# Side-chain replacements in a minibinder against a Microbacterium regulator

The target is a predicted Microbacterium transcriptional regulator with HTH and PUA-like domains, possibly shown here only in part.

Target sequence: MTAVLLSVKPVYADALLAGTKKAEVRRRFPSAAPGTSVFIYASSPVRALVGTLRLDQITRAAPDIVWRDHHHQIEIAEDALTHYLAGRDEAAMLWVSRPNRWGAKIPLQEMREKLRLEPPQSFRYLTDAMVAELHTMRPSERILQSPTTSAGAPFRAASARWR

Starting binder: SEIRERYQVYMPGEELDEAMEALRSGRITLEELRALMAEANREIAEAYGPETASERNLRIQDDLLDALEEWLASQ

Backbone model:
């Protein structure tokens, strides 16, 4: 029912959809129900929607605990994680399963033309109408939605500073 | 709030509420928020790819900042 779209660099998108990366780490992420569908936009140079995952759980921990306890599950180099989480007190781990890499990507031009969908800054919510349209475009997947304006979390880093 | 309802598709509504309270209470100014958002945009492009700081996404931010300015003036 509820779905999210994540913008992810290609190396991490590949690891997620291969099933070797068990969790996507985010500086902040709102609550989302277990079972939420996760759509993956792989950023430049891929620039396409590439598949789906199921969100199983969100856990939160300090950056050093994320590395100490979970480094084998997140498929990111220590220095890259340290840089990404610099200055943060807490990170969200989005635990995922059921990777489903689509046989055919949906390129960014098609996202814009058929869905009126921009890659989100970090993530965005997808409406049922948007998911339905995505399902129509990928016949081997159940996808329900229509286009809306893209969004991310432009305030995620900023909000941490003003709290 | 009207701002939360309009912009929560784009970001968590809780973060919007926190920003609005910080503005209302004077913990930050609108100029400071604009600067923080500009820094966040650079971090977003680095973390998730350059097209995620697209012209369309930047327009949404400008619209939000204009809405916050109008809302703040009414407080």
């Amino acid at each position: 029912m509820t779905a999210v779209l994540l913008s992810v660099k290609p190396v991490y998108a590949d690891a997620l959809l291969a099933g070797t990366k068990k969790a996507e780490v985010r500086r902040r992420f709102p609550s989302a129900a277990p079972g939420t569908s996760v759509f993956i936009y792989a950023s430049s140079p891929v620039r396409a929607l590439v598949g789906t995952l199921r969100l199983d759980q969100i856990t939160r921990a300090a950056p050093d605990i994320v590395w100490r306890d979970h480094h084998h599950q997140i498929e990111i180099a220590e220095d890259a994680l340290t840089h990404y989480l610099a200055g943060r007190d807490e990170a969200a781990m989005l635990w995922v399963s059921r990777p489903n890499r689509w046989g055919a990507k949906i390129p960014l031009q098609e996202m814009r033309e058929k869905l009126r969908l921009e890659p989100p800054q970090s993530f965005r919510y997808l409406t049922d109408a948007m998911v339905a349209e995505l399902h129509t475009m990928r016949p081997s997947e159940r996808i329900l939605q229509s286009p809306t304006t893209s969004a991310g979390a432009p305030f995620r880093a900023a909000s941490a500073r003003w709290r | 709030s009207e701002i939360r309802e309009r912009y929560q598709v784009y970001m968590p509504g809780e973060e919007l509420d926190e920003a609005m309270e910080a503005l209302r209470s004077g913990r930050i100014t609108l100029e400071e928020l604009r600067a923080l958002m500009a820094e966040a945009n650079r971090e977003i492009a680095e973390a998730y790819g350059p097209e995620t700081a697209s012209e369309r996404n930047l327009r949404i931010q400008d619209d939000l900042l204009d809405a916050l300015e109008e809302w703040l003036a009414s407080q």

Every structure here is computed, and every verdict on binding rests on a predicted assessment of the interface, with nothing measured.

## V9T/E43A

Binder Val9 grazes target Arg124 and Tyr125, while binder Glu43 forms salt bridges with target Arg27 and Arg88. What happens when they become threonine and alanine?

Prediction: The mutant is computed to be unfavorable against the starting baseline. No reliable pose emerges. Losing the acid between two arginines is a plausible cause, but the threonine may contribute.

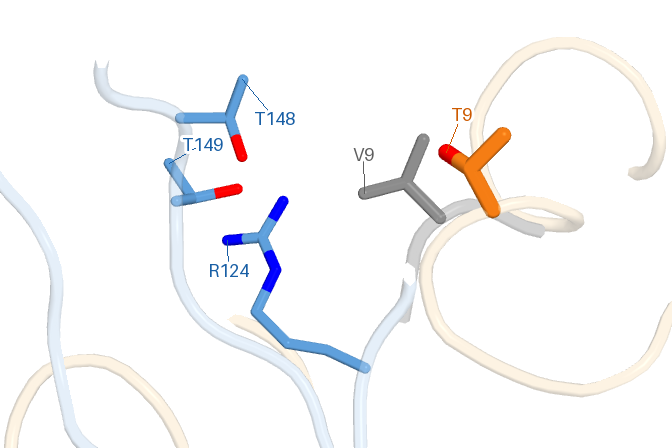
V9T overlaid on the baseline pose near target Arg124, Thr148 and Thr149, with old side chains gray, new ones orange and target residues blue. Here and below, any dashes link polar atoms that lie close in one sampled model; only those that persist from model to model count as bonds in the text.

## E5R/M11F

Neither Glu5, in the binder's first helix, nor Met11, in the following loop, touches the target steadily. Does changing them matter?

Prediction: The pair is computed to be unfavorable. Its placement becomes uncertain, which the old contacts do not explain.

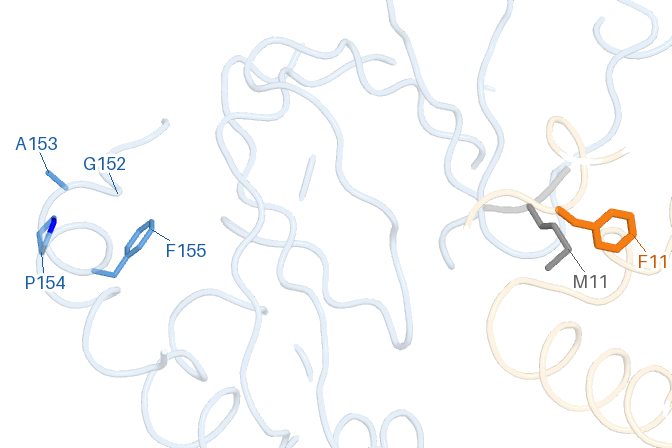
M11F near target Ala153, Pro154 and Phe155.

## E15L/R56P

Glu15, in the binder's second helix, lies against target Arg28 and forms a salt bridge with it. Binder Arg56, in the fourth helix, rests on target Glu118. How do leucine and proline compare?

Prediction: This mutant is computed to be strongly favorable and becomes the baseline. Both new residues keep their predecessors' packing partners, though the salt bridge goes. The pose shifts: binder Val9 gains a backbone-to-backbone hydrogen bond with target Tyr125, and binder Glu51 leaves target Pro119. Leucine may suit the arginine's hydrocarbon stem and proline may stiffen the helix's start, but their contributions cannot be separated.

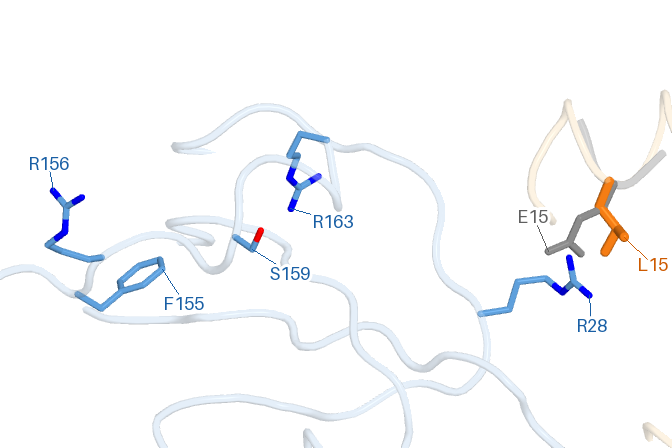
E15L near target Arg28, Phe155 and Arg156.

## E51N

Binder Glu51 sits in a loop, hydrogen-bonding to target Tyr41 and Ser44, including the latter's backbone, and packing against both and Ser43. Can asparagine do that job?

Prediction: The replacement is computed to be strongly unfavorable. The binder finds no dependable position. A shorter, neutral amide probably serves these hydrogen-bond donors less well than a carboxylate.

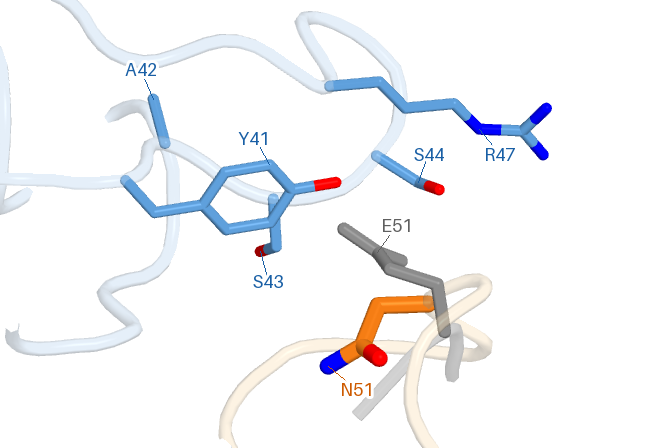
E51N overlaid on the baseline pose near target Tyr41, Ser43 and Ser44.

## V9A/E51H

Binder Val9 packs against target Tyr125 and bonds to its backbone, while binder Glu51 engages target Tyr41, Ser43 and Ser44. What do alanine and histidine offer?

Prediction: Together they are computed to be strongly unfavorable. In a shifted pose, binder Ala9 has no steady partner and His51 rests on target Gln121 instead. Two sets of hydrogen bonds disappear, and either loss could matter.

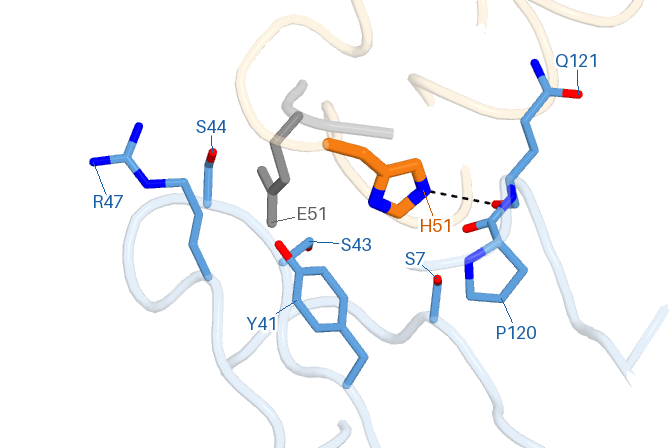
E51H near target Tyr41, Ser44 and Gln121.

## E51L

Binder Glu51 both packs and hydrogen-bonds at target Tyr41 and Ser44. Is leucine's nonpolar bulk enough?

Prediction: Leucine is computed to be strongly unfavorable, with no trustworthy pose. Its side chain cannot accept hydrogen bonds, so packing alone seems insufficient here.

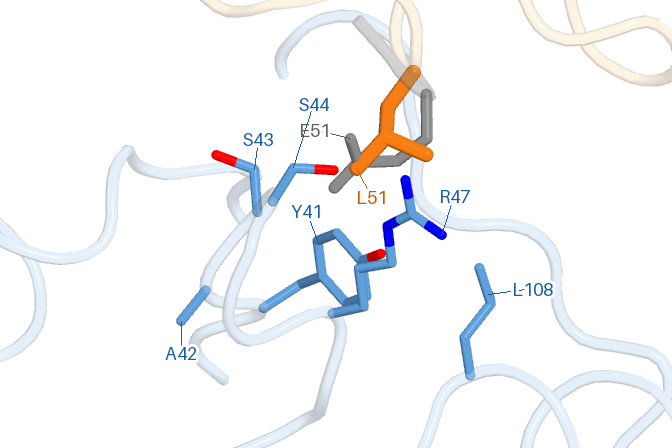
E51L overlaid on the baseline pose near target Tyr41, Ser44 and Arg47.

## L15F/G49A

Binder Leu15 rests on target Arg28, and the binder's loop residue Gly49 brushes target Lys9 and Ser43. What follows from enlarging both?

Prediction: The enlargement is computed to be unfavorable. Binder Phe15 reaches target Arg28, Phe29, Pro30 and Phe123, while Ala49 makes only glancing contacts. The pose shifts, giving binder Pro12 and Glu14 new partners but breaking the hydrogen bond from binder Glu46 to target His83 and the packing of binder Pro50 on target Ser44 and binder Asn57 on target Gln121. Gains at the edge apparently fail to repay losses at the center.

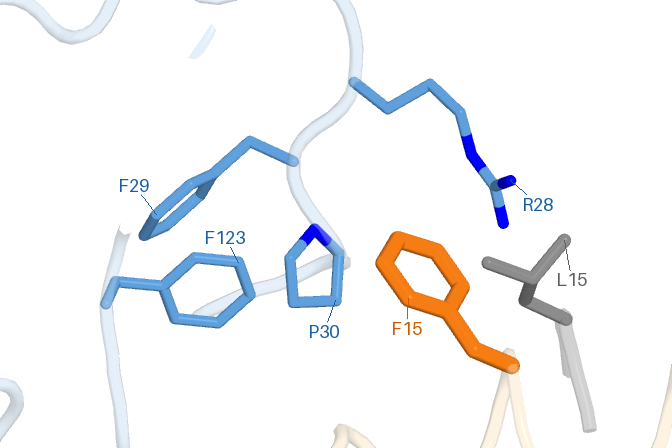
L15F near target Arg28, Phe29, Pro30 and Phe123.

## N41F/E43R

In the binder's third helix, Asn41 hydrogen-bonds to target Gln121 and Glu43 pairs with target Arg27 and Arg88. How do an aromatic ring and a reversed charge fare?

Prediction: The combination is computed to be strongly unfavorable. No pose is convincing. Binder Arg43 would probably repel the target arginines, and Phe41 cannot preserve the side-chain hydrogen bond.

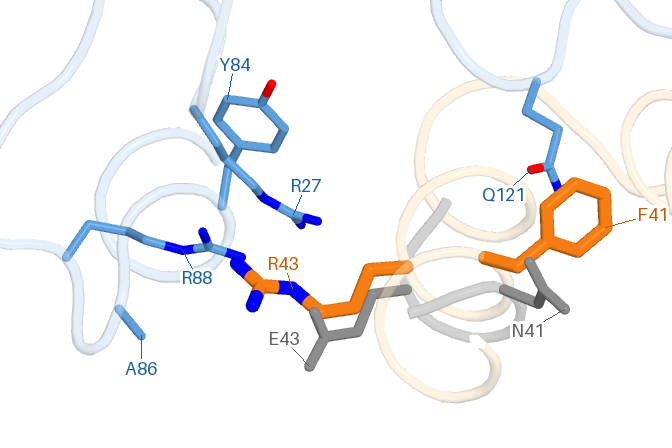
N41F/E43R overlaid on the baseline pose near target Arg27, Arg88 and Gln121.

## E46T

Binder Glu46, late in the third helix, hydrogen-bonds to target Lys9 through its backbone, and both bonds to and packs against target His83. Will threonine serve?

Prediction: Threonine here is computed to be strongly unfavorable. The binder's placement is unresolved. This short, branched residue may fall short of the histidine and disturb the helix.

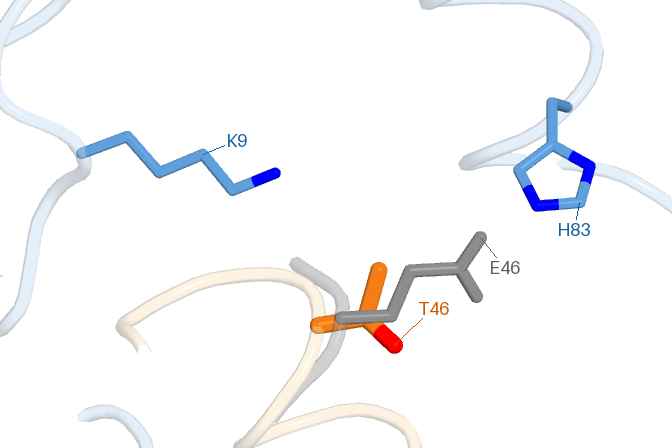
E46T overlaid on the baseline pose near target Lys9 and His83.

## E51D/P56A

Binder Glu51 bonds to target Tyr41 and Ser44, and binder Pro56 rests on target Glu118. What about a shorter acid and a less rigid residue?

Prediction: The mutant is computed to be unfavorable. Both positions retain their contacts, although the pose shifts. Aspartate evidently can supply the hydrogen bonds; the cost might come from its shorter reach or from losing proline's rigidity.

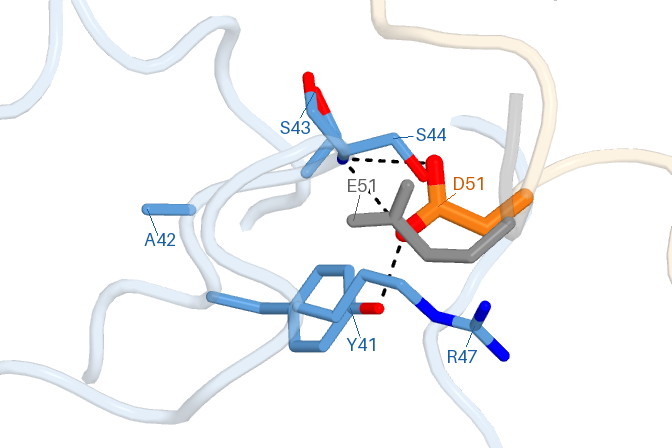
E51D near target Tyr41, Ser43 and Ser44.

## N41A/E51Q

Binder Asn41 bonds to target Gln121, and binder Glu51 to target Tyr41 and Ser44. What if the first is trimmed and the second keeps its length but loses its charge?

Prediction: These replacements are computed to be strongly unfavorable, leaving no credible pose. That fits a need for charge at binder position 51, though removing Asn41's amide clouds the comparison.

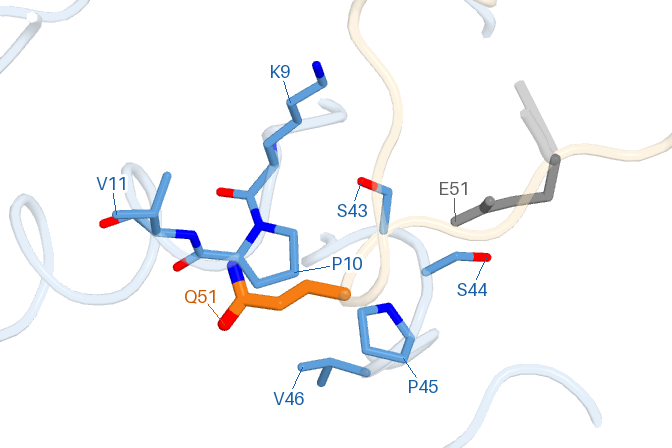
E51Q overlaid on the baseline pose near target Ser43, Ser44 and Pro45.

## Q8Y/P12V

Binder Gln8 skims target Tyr125, and Pro12, in the binder's first loop, lies against target Phe123. How do tyrosine and valine suit these aromatic neighbors?

Prediction: The pair is computed to be strongly unfavorable. The binder has no well-defined position. Proline may shape the loop, or tyrosine may crowd the interface.

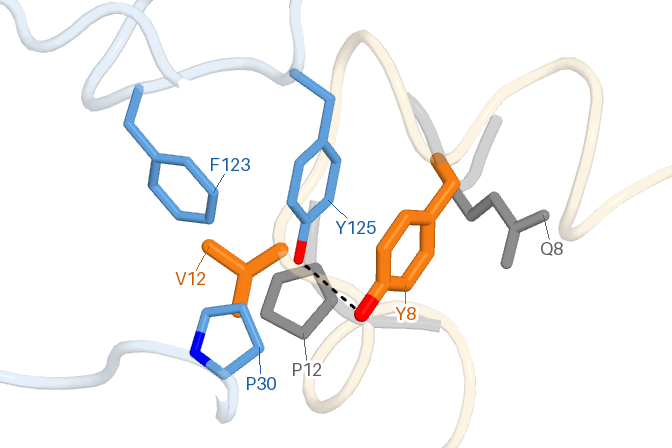
Q8Y/P12V near target Pro30, Phe123 and Tyr125.

## S54W

Binder Ser54, in the loop before the fourth helix, hydrogen-bonds to target Glu118. What does tryptophan do here?

Prediction: It is computed to be strongly unfavorable, and the pose is uncertain. A large ring probably cannot reproduce the small hydroxyl's bond in the available space.

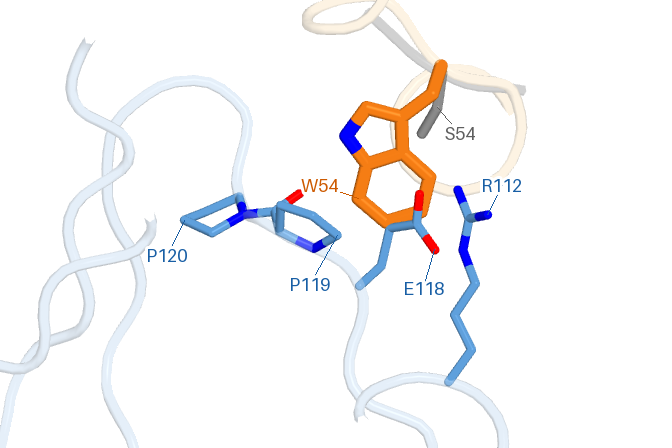
S54W overlaid on the baseline pose near target Arg112, Glu118 and Pro119.

## M11F

Binder Met11 now makes faint contact with target Phe123. How does phenylalanine behave alone on this baseline?

Prediction: The replacement is computed to be strongly unfavorable. Binder Phe11 settles on target Phe155, and the pose shifts. Binder Pro12 and Leu15 exchange target Phe123 and Arg28 for Arg156, with Leu15 also reaching target Ser159, while binder Pro50 leaves target Ser44. The new aromatic contact may draw the binder out of a better fit.

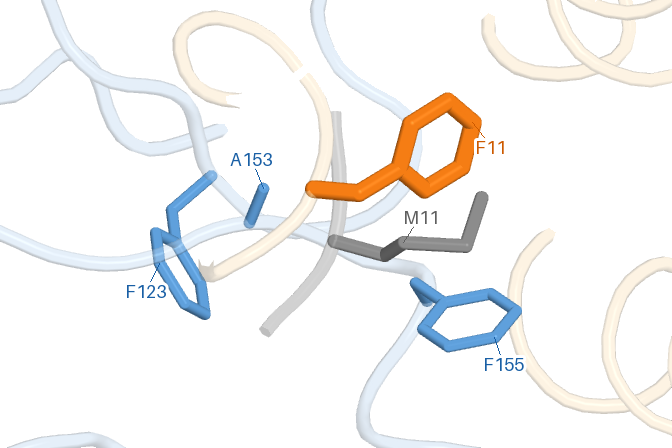
M11F near target Phe123, Ala153 and Phe155.

## I44Q

Binder Ile44, in the third helix, packs against target Gln121. What happens when it becomes polar?

Prediction: Glutamine is computed to be favorable, and this mutant becomes the baseline. Binder Gln44 packs against the same partner, so the contacts do not explain the gain. An unbranched amide may simply suit these polar surroundings better.

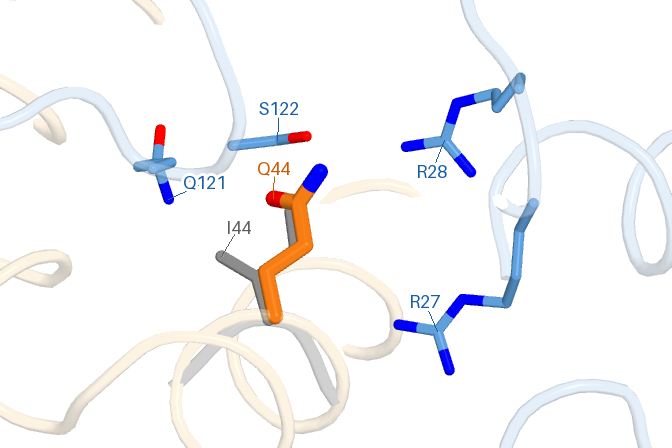
I44Q near target Arg27, Arg28 and Gln121, with the old binder overlaid on the new pose.

## A40D/E43K

Binder Ala40 just reaches target Arg28. Binder Glu43 now has a backbone hydrogen bond to target Arg27 and a salt bridge to target Arg88. Can the acid move to position 40, with lysine taking its place?

Prediction: The rearrangement is computed to be strongly unfavorable. No reliable pose remains. Lysine probably repels the target arginines, and any help from aspartate is insufficient.

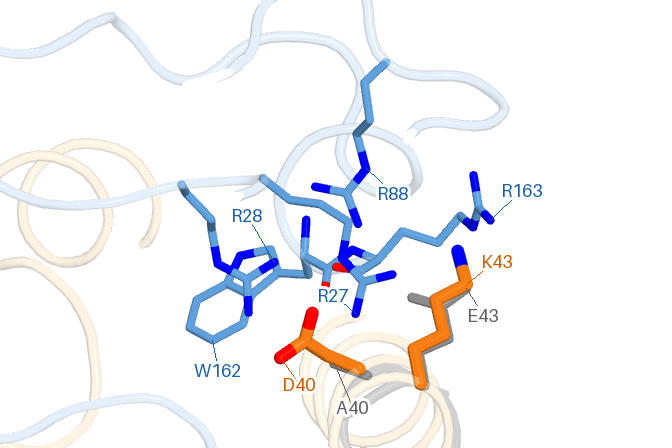
A40D/E43K overlaid on the baseline pose near target Arg27, Arg28 and Arg88.

## E43A/T52V

Binder Glu43 engages target Arg27 and Arg88, and the binder's loop residue Thr52 lies against target Pro120 and Gln121. What if both become nonpolar?

Prediction: This mutant is computed to be strongly unfavorable, without a dependable pose. Alanine cannot form the salt bridge, and valine lacks threonine's hydroxyl; either could be responsible.

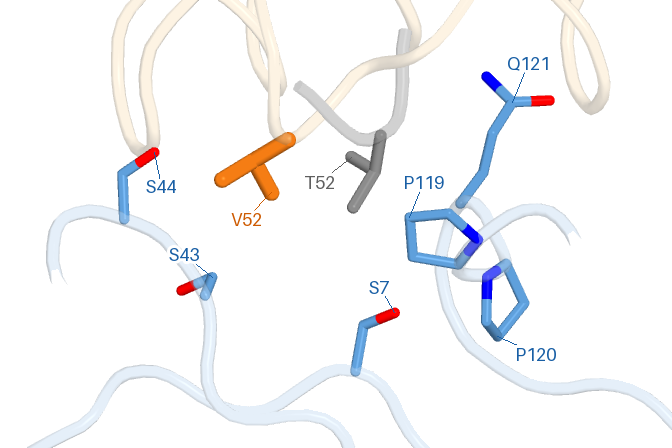
T52V overlaid on the baseline pose near target Pro119, Pro120 and Gln121.

## E43M/Y48E

Binder Glu43 pairs with target Arg88. Binder Tyr48 packs among target Ser7, Arg26, Tyr84 and Ser122, hydrogen-bonding to Tyr84 and, through its backbone, to target Ser43. How do methionine and glutamate compare?

Prediction: The two are computed to be strongly unfavorable. The binder's position is again unclear. Glutamate is unlikely to fill the ring's space, and methionine gives up the salt bridge.

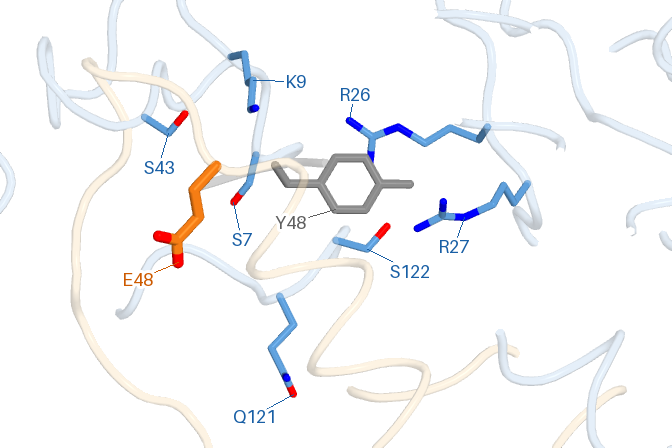
Y48E overlaid on the baseline pose near target Ser7, Arg26 and Ser122.

## V9T/T52V

Binder Val9 bonds to the backbone of target Tyr125, and binder Thr52 rests on target Pro120 and Gln121. Does exchanging these similarly shaped residues matter?

Prediction: The exchange is computed to be strongly unfavorable. Binder Thr9 keeps the bond and adds target Met1, while binder Val52 adds target Pro119. However, the pose shifts: binder Glu43 switches its salt bridge from target Arg88 to Arg27, and binder Glu46 loses its bonds to target Lys9 and His83. Those polar losses may outweigh the extra packing.

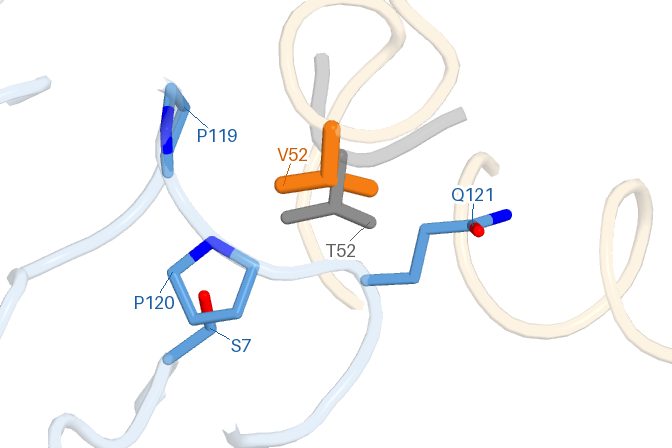
T52V near target Ser7, Pro119, Pro120 and Gln121.

## The resulting design

The best design carries E15L/I44Q/R56P. It is computed to be strongly favorable relative to the start, with a confidently predicted interface.

Final binder: SEIRERYQVYMPGELLDEAMEALRSGRITLEELRALMAEANREQAEAYGPETASEPNLRIQDDLLDALEEWLASQ

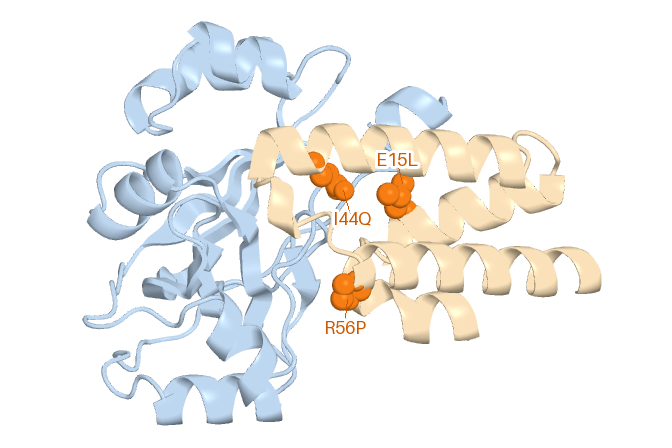
The final complex, with the target pale blue, the binder pale orange and the changed side chains as orange spheres.

## What the predictions favor

The binder's third helix and the following loop carry most of the interface. The predictions favor glutamate at binder position 51 for target Tyr41 and Ser44, at 46 for target His83, and at 43 for target Arg88. They also favor keeping binder Tyr48 against target Tyr84 and Arg26. Positions 43 and 48 change only alongside other replacements, so their individual importance is inferred.

Around target Gln121, the preferred binder residues are polar: Asn41, Gln44, Thr52, Asn57 and Gln61. Beside target Glu118, the model favors the binder's small hydrogen-bonding Ser54, together with Pro56, whose benefit is seen only in combination with Leu15.

At the edge, binder Val9 bonds to the backbone of target Tyr125, and binder Pro12 covers target Pro30 and Phe123. In the final model, binder Leu15 packs on target Phe155 and Trp162, with binder Leu33 and Leu36 also meeting that tryptophan.

The predictions argue against removing the central acids, placing positive charge at binder position 43, putting large rings at 11 or 54, and gaining peripheral packing at the expense of central hydrogen bonds.